Nanobody variants against an EVE domain-containing protein

A proline near the start of the chain marks one side of the site on our target, an EVE domain-containing protein. Nearby lie an acidic helix, a short loop, and strands that mix nonpolar, polar and charged side chains.

The target sequence is: MPYAIKAEIEDPQAETFVFAAQKTMYGGKHIAEGDVVYLFASENEGGQGLVARGVVTSSEATPRRPDLERQTPRASVSVRRTALATRRLGRDELKRFKDWQDGRPETELNFKFYRQATNKIIGVSDKASEFLDSFF

The binder, a nanobody, starts as: QLQLVETGGGLVKPGGSLRLSCVVSGFTIKWRLWAWVRQAPGKELEWVSDIIGVDGITYYADSVKGRFTISTDNAKNTLYLQMSSLKPEDTAVYYCARALRLRGLSYDYWGQGTQVTVSS

Computed backbone of the complex, before any changes:
Amino acid sequence: MPYAIKAEIEDPQAETFVFAAQKTMYGGKHIAEGDVVYLFASENEGGQGLVARGVVTSSEATPRRPDLERQTPRASVSVRRTALATRRLGRDELKRFKDWQDGRPETELNFKFYRQATNKIIGVSDKASEFLDSFF
Amino acid sequence: QLQLVETGGGLVKPGGSLRLSCVVSGFTIKWRLWAWVRQAPGKELEWVSDIIGVDGITYYADSVKGRFTISTDNAKNTLYLQMSSLKPEDTAVYYCARALRLRGLSYDYWGQGTQVTVSS
């Protein structure tokens, strides 16, 4: 299963990216070294959505705090960029896809990244991953 | 369940060619980093080549550059290693592996290996 990250990205042209202690949802906690990953620059931090595809070069789960019963798993990852997106895909393109049971890749990405616009690491379906790949 | 099965090894004369295949099941090769590695008799494991499944971007050890080509067929979920201009020094068991690091010796799944012997 490939992965996607939406986070603050200061330099969308960078060859490497580091993401510290990111919230993981939708299977994102299983992200590991050698996985293919798609990167979204968070619009709330000045980004324009999809910027890059890469490979995970390090992954480390944030230790669980034993004094909290509820805590969303977090992970820190480093990514080596392997390609830059050639077309725009972000909030403006995805937010209109709200028929949550229509099986569209756009709807999956809107649900996981933009229904609640918090930064996070997510697992993405094969169908959504092929859709994302079409932007490269 | 992830399985990697190497085939295509054998005995070949110096200067000859072989193509190794690695059929992967239980995981889609497109979404990962993959490697060929080898171990000669009495020697440590040696990284040979990497490929990123989605991009087709490749890396090679200096000892094999210009002679070996790694490739994928994502539709068949198969990796290949085309070996040319083979030398006795290329004699080893060759493994395909799921890689954890570019140009490094870090792998979490391995095939059983296939023997390549380069001899007169």

All structures and changes in binding described here are computed, and none is measured. Numbering runs sequentially along each chain and follows no antibody scheme. Every mutation is in one of the binder's loops, CDR1, CDR2 or CDR3, and each candidate is made from, and compared with, the best design so far.

What does leucine 102 to isoleucine do in CDR3? It is predicted to boost binding, and is carried forward. Leu102 grazes target Val55 and Arg80. Ile102 grazes only Arg80, while binder Ile52 now packs against target Val55. The benefit may therefore be indirect, with the new shape letting another loop settle against the target.

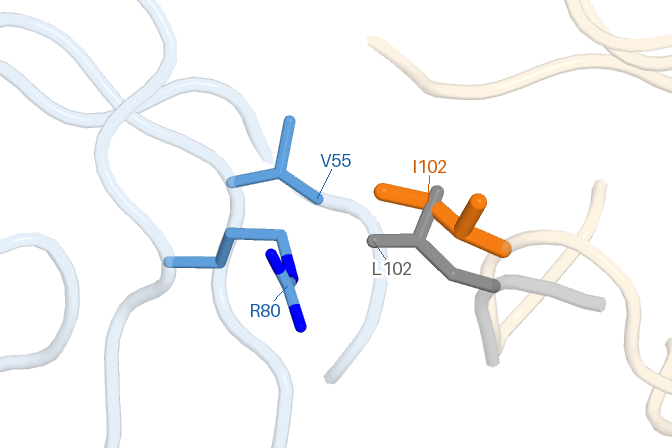
Leucine 102 to isoleucine, with the old side chain in gray, the new one in orange, and target Val55 and Arg80 in blue. Only one of the repeated predictions is pictured each time, with dashes for its possible hydrogen bonds; a bond that most other predictions lack is treated as absent in the text.

How does arginine 32 to leucine fare in CDR1? It ranks far worse and is dropped. Arg32 forms a salt bridge with target Asp35, hydrogen bonds to the backbone of Glu33, and lies against Gly34 and Asp35. A leucine side chain has no charge or hydrogen bond donor to offer, which may be why the candidate cannot be placed reliably on the target.

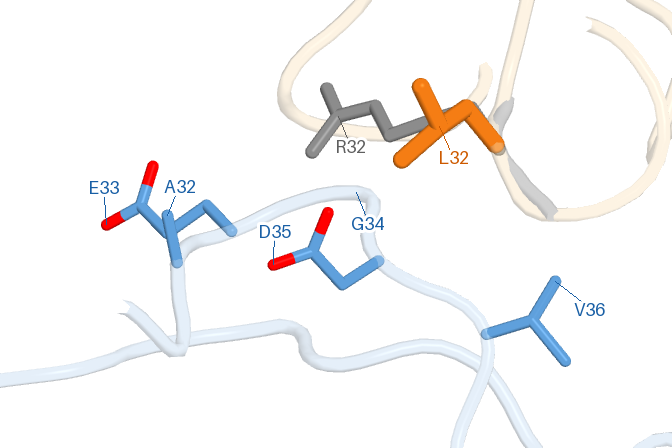
Arginine 32 to leucine, laid onto the earlier pose beside target Glu33, Gly34 and Asp35.

What comes of threonine 28 to arginine in CDR1, with alanine 99 to valine and leucine 100 to arginine in CDR3? Predicted binding is improved, making this the best design so far. Position 28 trades a hydrogen bond to target Asp126 for a salt bridge with Glu130. Val99 and Arg100 only brush target Glu33, against which Leu100 had packed. Binder Ile102 gains a backbone hydrogen bond to target Glu33 and packing with Thr57, and binder Asp55 settles against target Thr82. Added positive charge plausibly suits this acidic site, but the comparison cannot credit any single mutation.

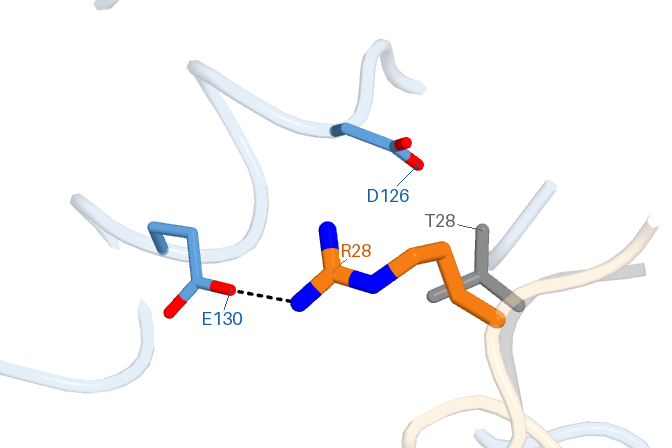
Threonine 28 to arginine, with target Asp126 and Glu130.

What about the reversal, arginine 28 to threonine, alone? Predicted binding is essentially unchanged, and Arg28 stays. The salt bridge with target Glu130 gives way to the earlier hydrogen bond with Asp126, so either polar contact with the helix seems to serve.

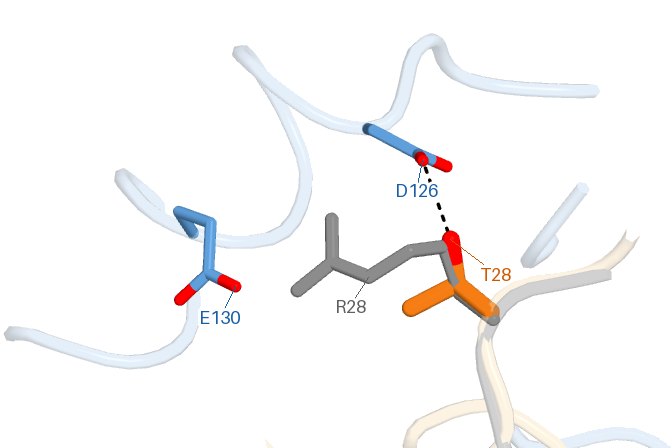
Arginine 28 to threonine, beside target Asp126 and Glu130.

How does CDR1 take phenylalanine 27 to methionine, tryptophan 31 to tyrosine and arginine 32 to histidine? The calculation disfavors the candidate, which is set aside. Met27 loses a faint contact with target Met1. Tyr31 keeps the backbone hydrogen bond to target Val36 and still rests on Pro2 and Ser129, but lacks tryptophan's packing with Tyr38 and Glu130. His32 offers target Asp35 a hydrogen bond in place of a salt bridge, and binder Lys30 loses its salt bridge with target Glu130. Any of these losses could contribute.

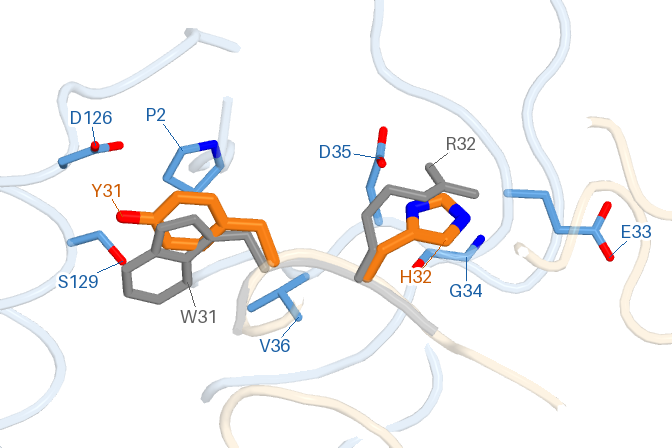
Tryptophan 31 to tyrosine and arginine 32 to histidine, with target Pro2, Asp35, Val36 and Ser129.

What follows from isoleucine 57 to valine in CDR2, plus arginine 100 to tryptophan and isoleucine 102 to glutamate in CDR3? Predicted binding is sharply reduced, and none is kept. Beforehand, Ile57 rests on target Thr82, Arg100 skims Glu33, and Ile102 lies against Glu33 and Thr57. The candidate has no dependable pose. Removing a positive charge and adding a negative one near target Glu33 may cause repulsion, though the changes in size could matter too.

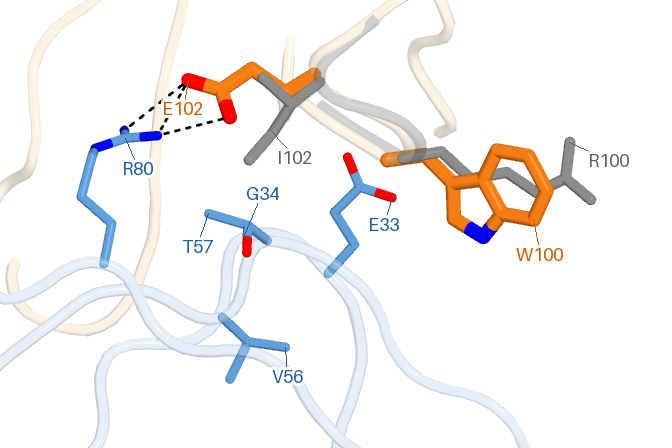
Isoleucine 102 to glutamate and arginine 100 to tryptophan, with target Glu33, Thr57 and Arg80.

What is the effect of aspartate 55 to lysine in CDR2? It is predicted to be very harmful, so Asp55 remains. The aspartate forms a salt bridge with target Arg53 and a hydrogen bond to Thr82. Lysine gives these up and puts its positive charge next to Arg53, where repulsion is likely. Binder Lys30 also loses its salt bridge with target Asp133. Even a largely acidic site can have a patch that calls for a negative partner.

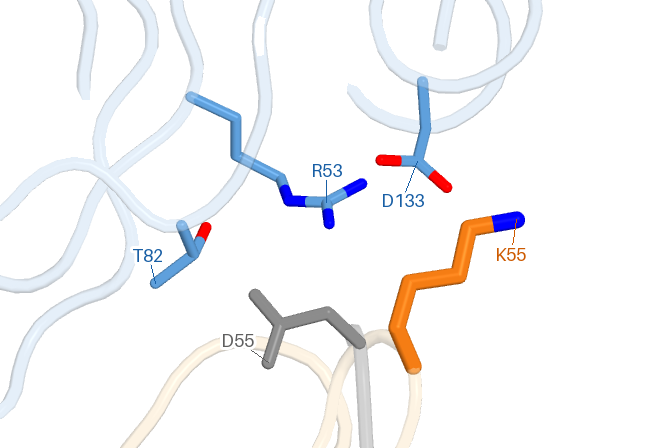
Aspartate 55 to lysine, with target Arg53, Thr82 and Asp133.

Where do lysine 30 to arginine, tryptophan 31 to asparagine and arginine 32 to serine leave the design? This candidate ranks far worse and is discarded. The original CDR1 residues span much of the site: Lys30 pairs with target Glu130 and Asp133, Trp31 sits between target Pro2 and the helix, and Arg32 pairs with target Asp35. No trustworthy pose emerges for the replacements. Losing Arg32 is a reasonable suspect, given the leucine result, but it is not isolated here.

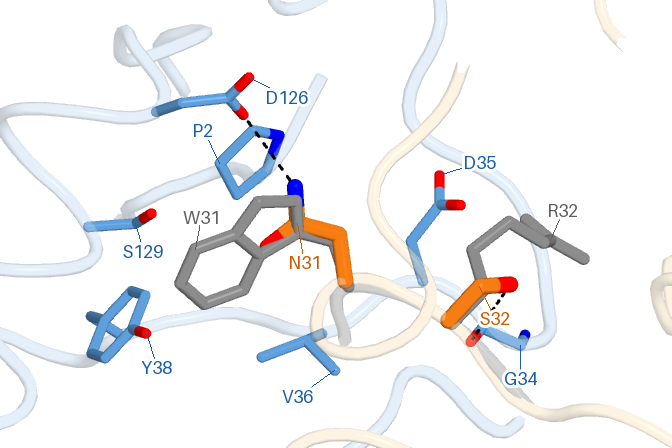
Tryptophan 31 to asparagine and arginine 32 to serine, with target Pro2, Asp35, Val36 and Tyr38.

And tryptophan 31 to tyrosine, arginine 32 to alanine and leucine 33 to isoleucine? Together they are predicted to diminish binding greatly, and are not adopted. In the best design so far, the backbones of binder Trp31 and Leu33 hydrogen bond to those of target Val36 and Gly34, with Arg32 between them. Alanine cannot replace that arginine's salt bridge, and the neighboring mutations may disturb the backbone pairing, but the modelled placement is too uncertain to tell.

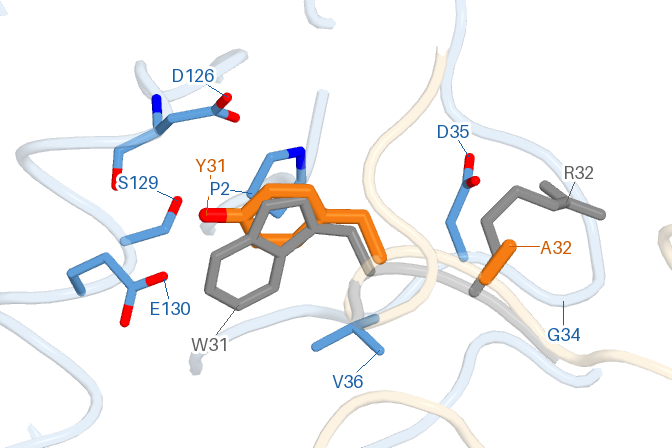
Tryptophan 31 to tyrosine and arginine 32 to alanine, laid onto the earlier pose near target Pro2, Gly34, Asp35 and Val36.

What does tryptophan 31 to asparagine do by itself? It is predicted to be harmless, ranking about the same, and Trp31 is retained. Asn31 preserves the packing with target Pro2 and the backbone hydrogen bond to Val36, while giving up contact with Tyr38 and the helix. Binder Lys30 exchanges its salt bridge with target Glu130 for a hydrogen bond to Ser129. The large ring thus appears dispensable despite all it touches, and Asn31 alone is unlikely to explain the earlier poor result that included it.

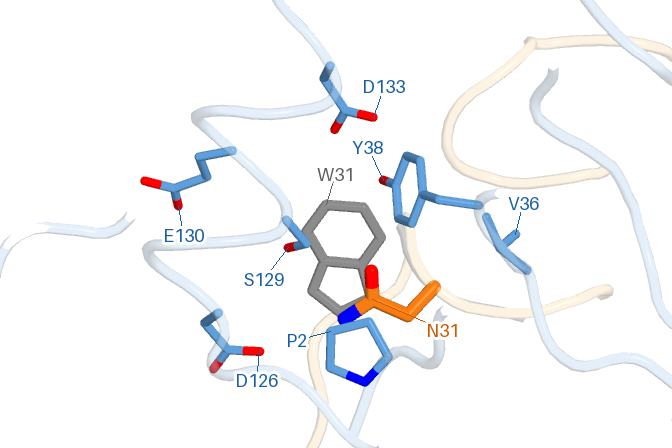
Tryptophan 31 to asparagine, with target Pro2, Val36, Tyr38, Ser129 and Glu130.

How do tryptophan 31 to leucine in CDR1, and aspartate 55 to threonine and isoleucine 57 to lysine in CDR2, fare together? They are strongly disfavored by the calculation and left behind. There is no reliable pose from which to read new contacts. Threonine cannot form Asp55's salt bridge with target Arg53, and lysine brings positive charge to the same patch, where Ile57 met target Thr82. Either could hurt, and the share due to Leu31 is unknown.

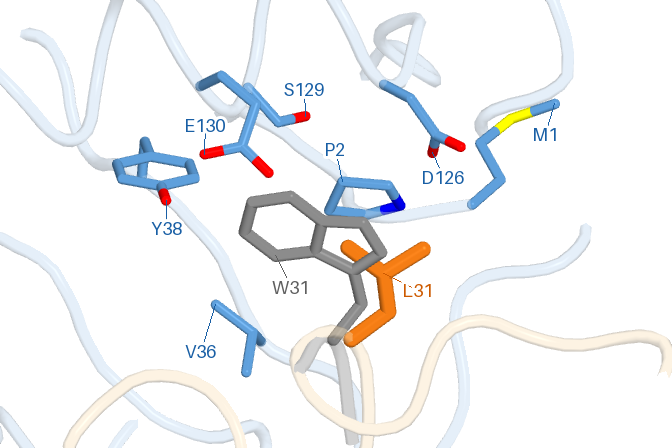
Tryptophan 31 to leucine, laid onto the earlier pose among target Pro2, Val36, Tyr38 and Ser129.

What happens with arginine 28 to asparagine in CDR1, alongside arginine 100 to tyrosine and arginine 101 to asparagine in CDR3? Predicted binding is greatly reduced, so the arginines stay. Asn28 loses the salt bridge with target Glu130 and merely grazes Asp126. Tyr100 remains in light contact with target Glu33, and Asn101 packs against it, while binder Asp55 loses its packing with target Thr82. Since threonine is tolerated at position 28, the loss of positive charge near Glu33, or across the binder as a whole, seems a likelier cause than that salt bridge alone.

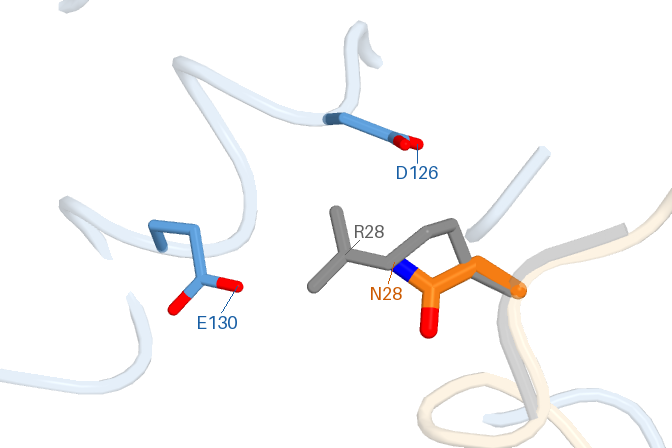
Arginine 28 to asparagine, with target Asp126 and Glu130.

How does aspartate 55 to glutamine compare? It ranks far worse and is rejected, with no convincing placement on the target. Glutamine can hydrogen bond, but it is longer and has no charge to pair with target Arg53. Taken with the lysine result, this suggests that avoiding repulsion is not enough, and that this CDR2 position needs a short acidic side chain.

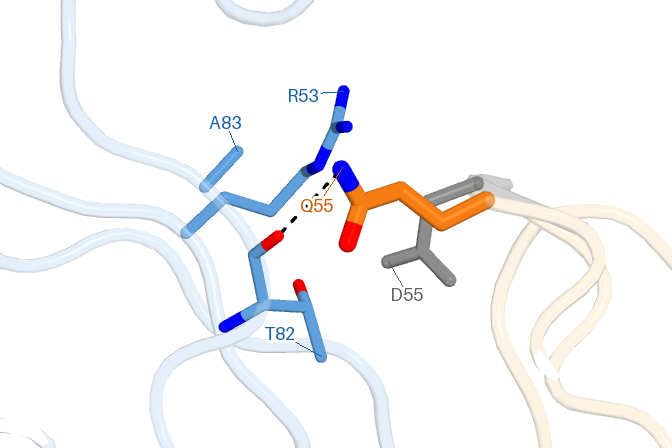
Aspartate 55 to glutamine, with target Arg53, Thr82 and Ala83.

What about arginine 32 to isoleucine? The calculation heavily disfavors it, and Arg32 remains. As with leucine, the pose is uncertain. Neither nonpolar side chain can bond to target Asp35 or the Glu33 backbone, which points to arginine's charge and hydrogen bond donors as the useful features.

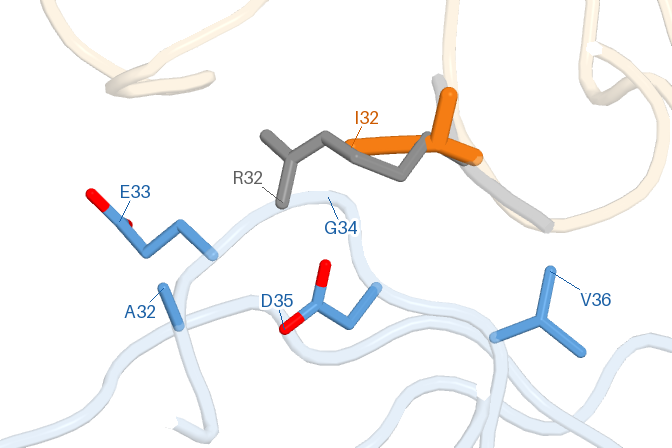
Arginine 32 to isoleucine, with target Glu33, Gly34 and Asp35.

Where does tryptophan 31 to isoleucine rank? It ranks far worse and is not kept. Ile31 holds the backbone hydrogen bond to target Val36 and packs against Met1 and Pro2, losing contact with Tyr38 and the helix, while binder Arg28 comes to rest on target Asp126. Asparagine sheds similar contacts without penalty, so the contacts do not explain the difference. Perhaps isoleucine's branch next to the backbone fits poorly here.

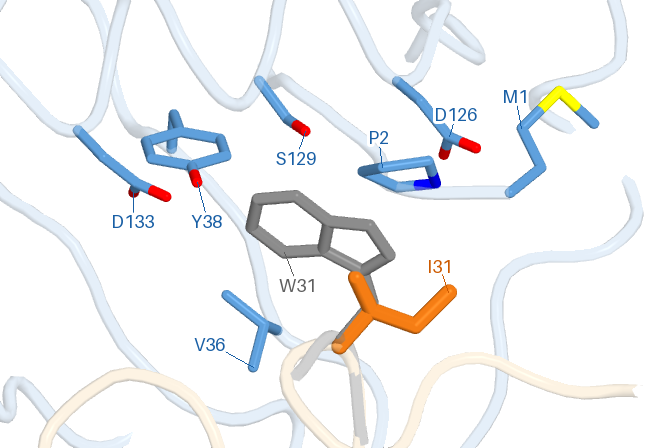
Tryptophan 31 to isoleucine, with target Met1, Pro2, Val36 and Tyr38.

What does leucine 33 to isoleucine do in CDR1? It is predicted to diminish binding severely, so Leu33 stays. Leucine lies against target Gly34, and their backbones share a hydrogen bond. Ile33 loses these contacts and meets target Val55 instead. Binder Trp31 and Asp55 also lose packing with target Glu130 and Thr82, respectively, and binder Tyr59 loses a hydrogen bond to target Arg80. Moving the branch closer to the main chain seems enough to upset the backbone pairing.

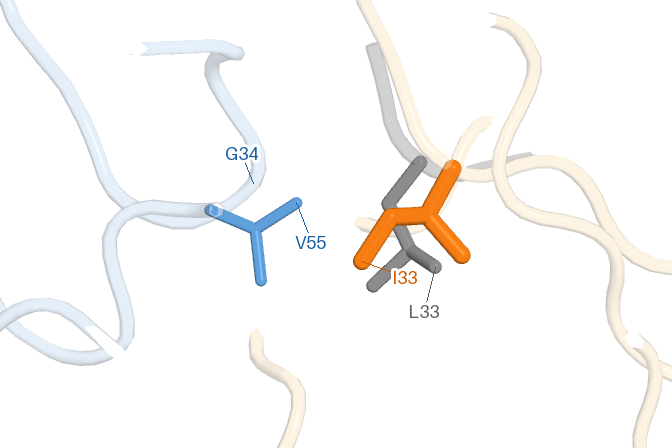
Leucine 33 to isoleucine, with target Gly34 and Val55.

What does valine 99 to alanine do in CDR3? This return to the starting residue is predicted to be helpful, and gives the best design so far. Val99 only skims target Glu33, and Ala99 skims Glu33 and Gly34. Binder Arg100 now packs against target Glu33, perhaps because its smaller neighbor lets the loop shift. The gain comes although binder Asp55 loses packing with target Thr82, binder Tyr59 its hydrogen bond to target Arg80, and binder Ile102 its backbone hydrogen bond to target Glu33.

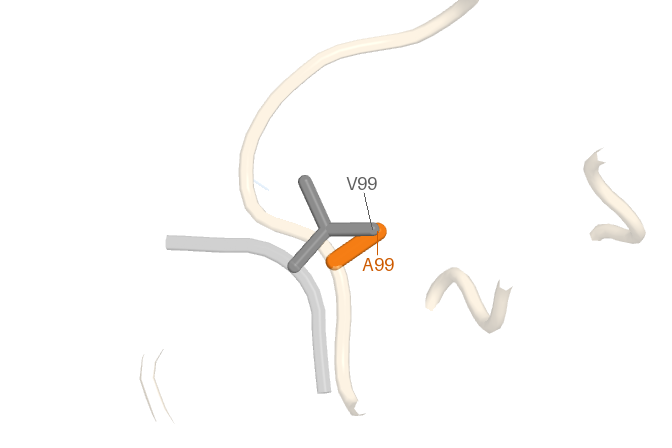
Valine 99 to alanine, with no target residue close enough to be drawn.

What results from tryptophan 31 to proline, isoleucine 57 to threonine and isoleucine 102 to leucine, one in each loop? Predicted binding is much reduced, and the candidate, whose pose is unresolved, is dropped. Proline lacks a backbone amide hydrogen and constrains the chain, so it may break the pairing with target Val36. The other mutations alter side chains that rest on target Thr82 and Arg80, and their effects cannot be separated from proline's.

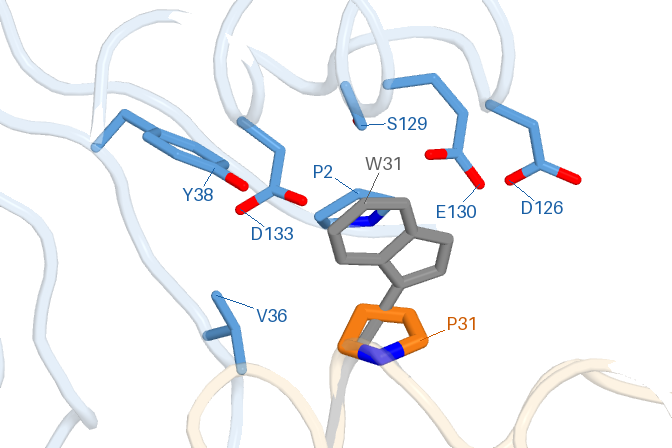
Tryptophan 31 to proline, laid onto the earlier pose beside target Pro2, Val36, Tyr38 and Glu130.

The best design overall carries threonine 28 to arginine, leucine 100 to arginine and leucine 102 to isoleucine. It ranks far better than the start, and its interface is predicted with confidence.

Its sequence is: QLQLVETGGGLVKPGGSLRLSCVVSGFRIKWRLWAWVRQAPGKELEWVSDIIGVDGITYYADSVKGRFTISTDNAKNTLYLQMSSLKPEDTAVYYCARARRIRGLSYDYWGQGTQVTVSS

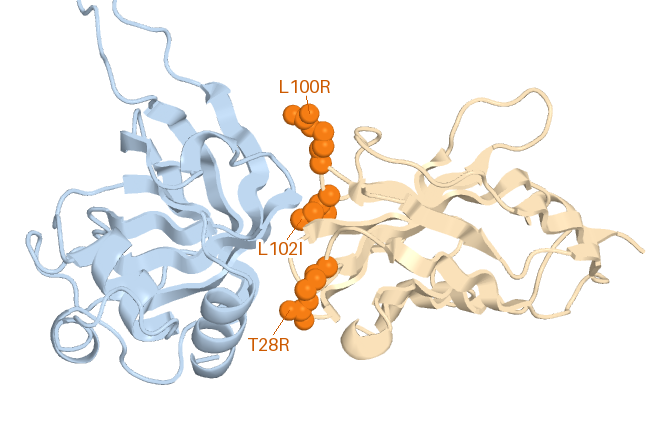
The whole final complex, with the target in pale blue, the binder in pale orange, and side chains that differ from the start as orange spheres.

The predictions favor a binder whose CDR1 backbone pairs with target Gly34 and Val36, with matched charges around it. Single mutations give the clearest support to binder Arg32 facing target Asp35, binder Leu33 against target Gly34, and the short, acidic binder Asp55 facing target Arg53 and Thr82. Binder position 31 accepts tryptophan or asparagine against target Pro2, and position 28 accepts arginine or threonine beside the helix.

With less direct support, the predictions favor positive side chains at binder position 30, near target Glu130 and Asp133, and at 100 and 101, where the final arginines form salt bridges with target Glu33. They prefer alanine to valine at binder position 99 and isoleucine to leucine at 102, while binder Ile52, Val54 and Ile57 supply nonpolar packing on the target's strands. They disfavor nonpolar replacements for Arg32, a neutral or positive residue at 55, and isoleucine at 31 or 33, where the backbones meet.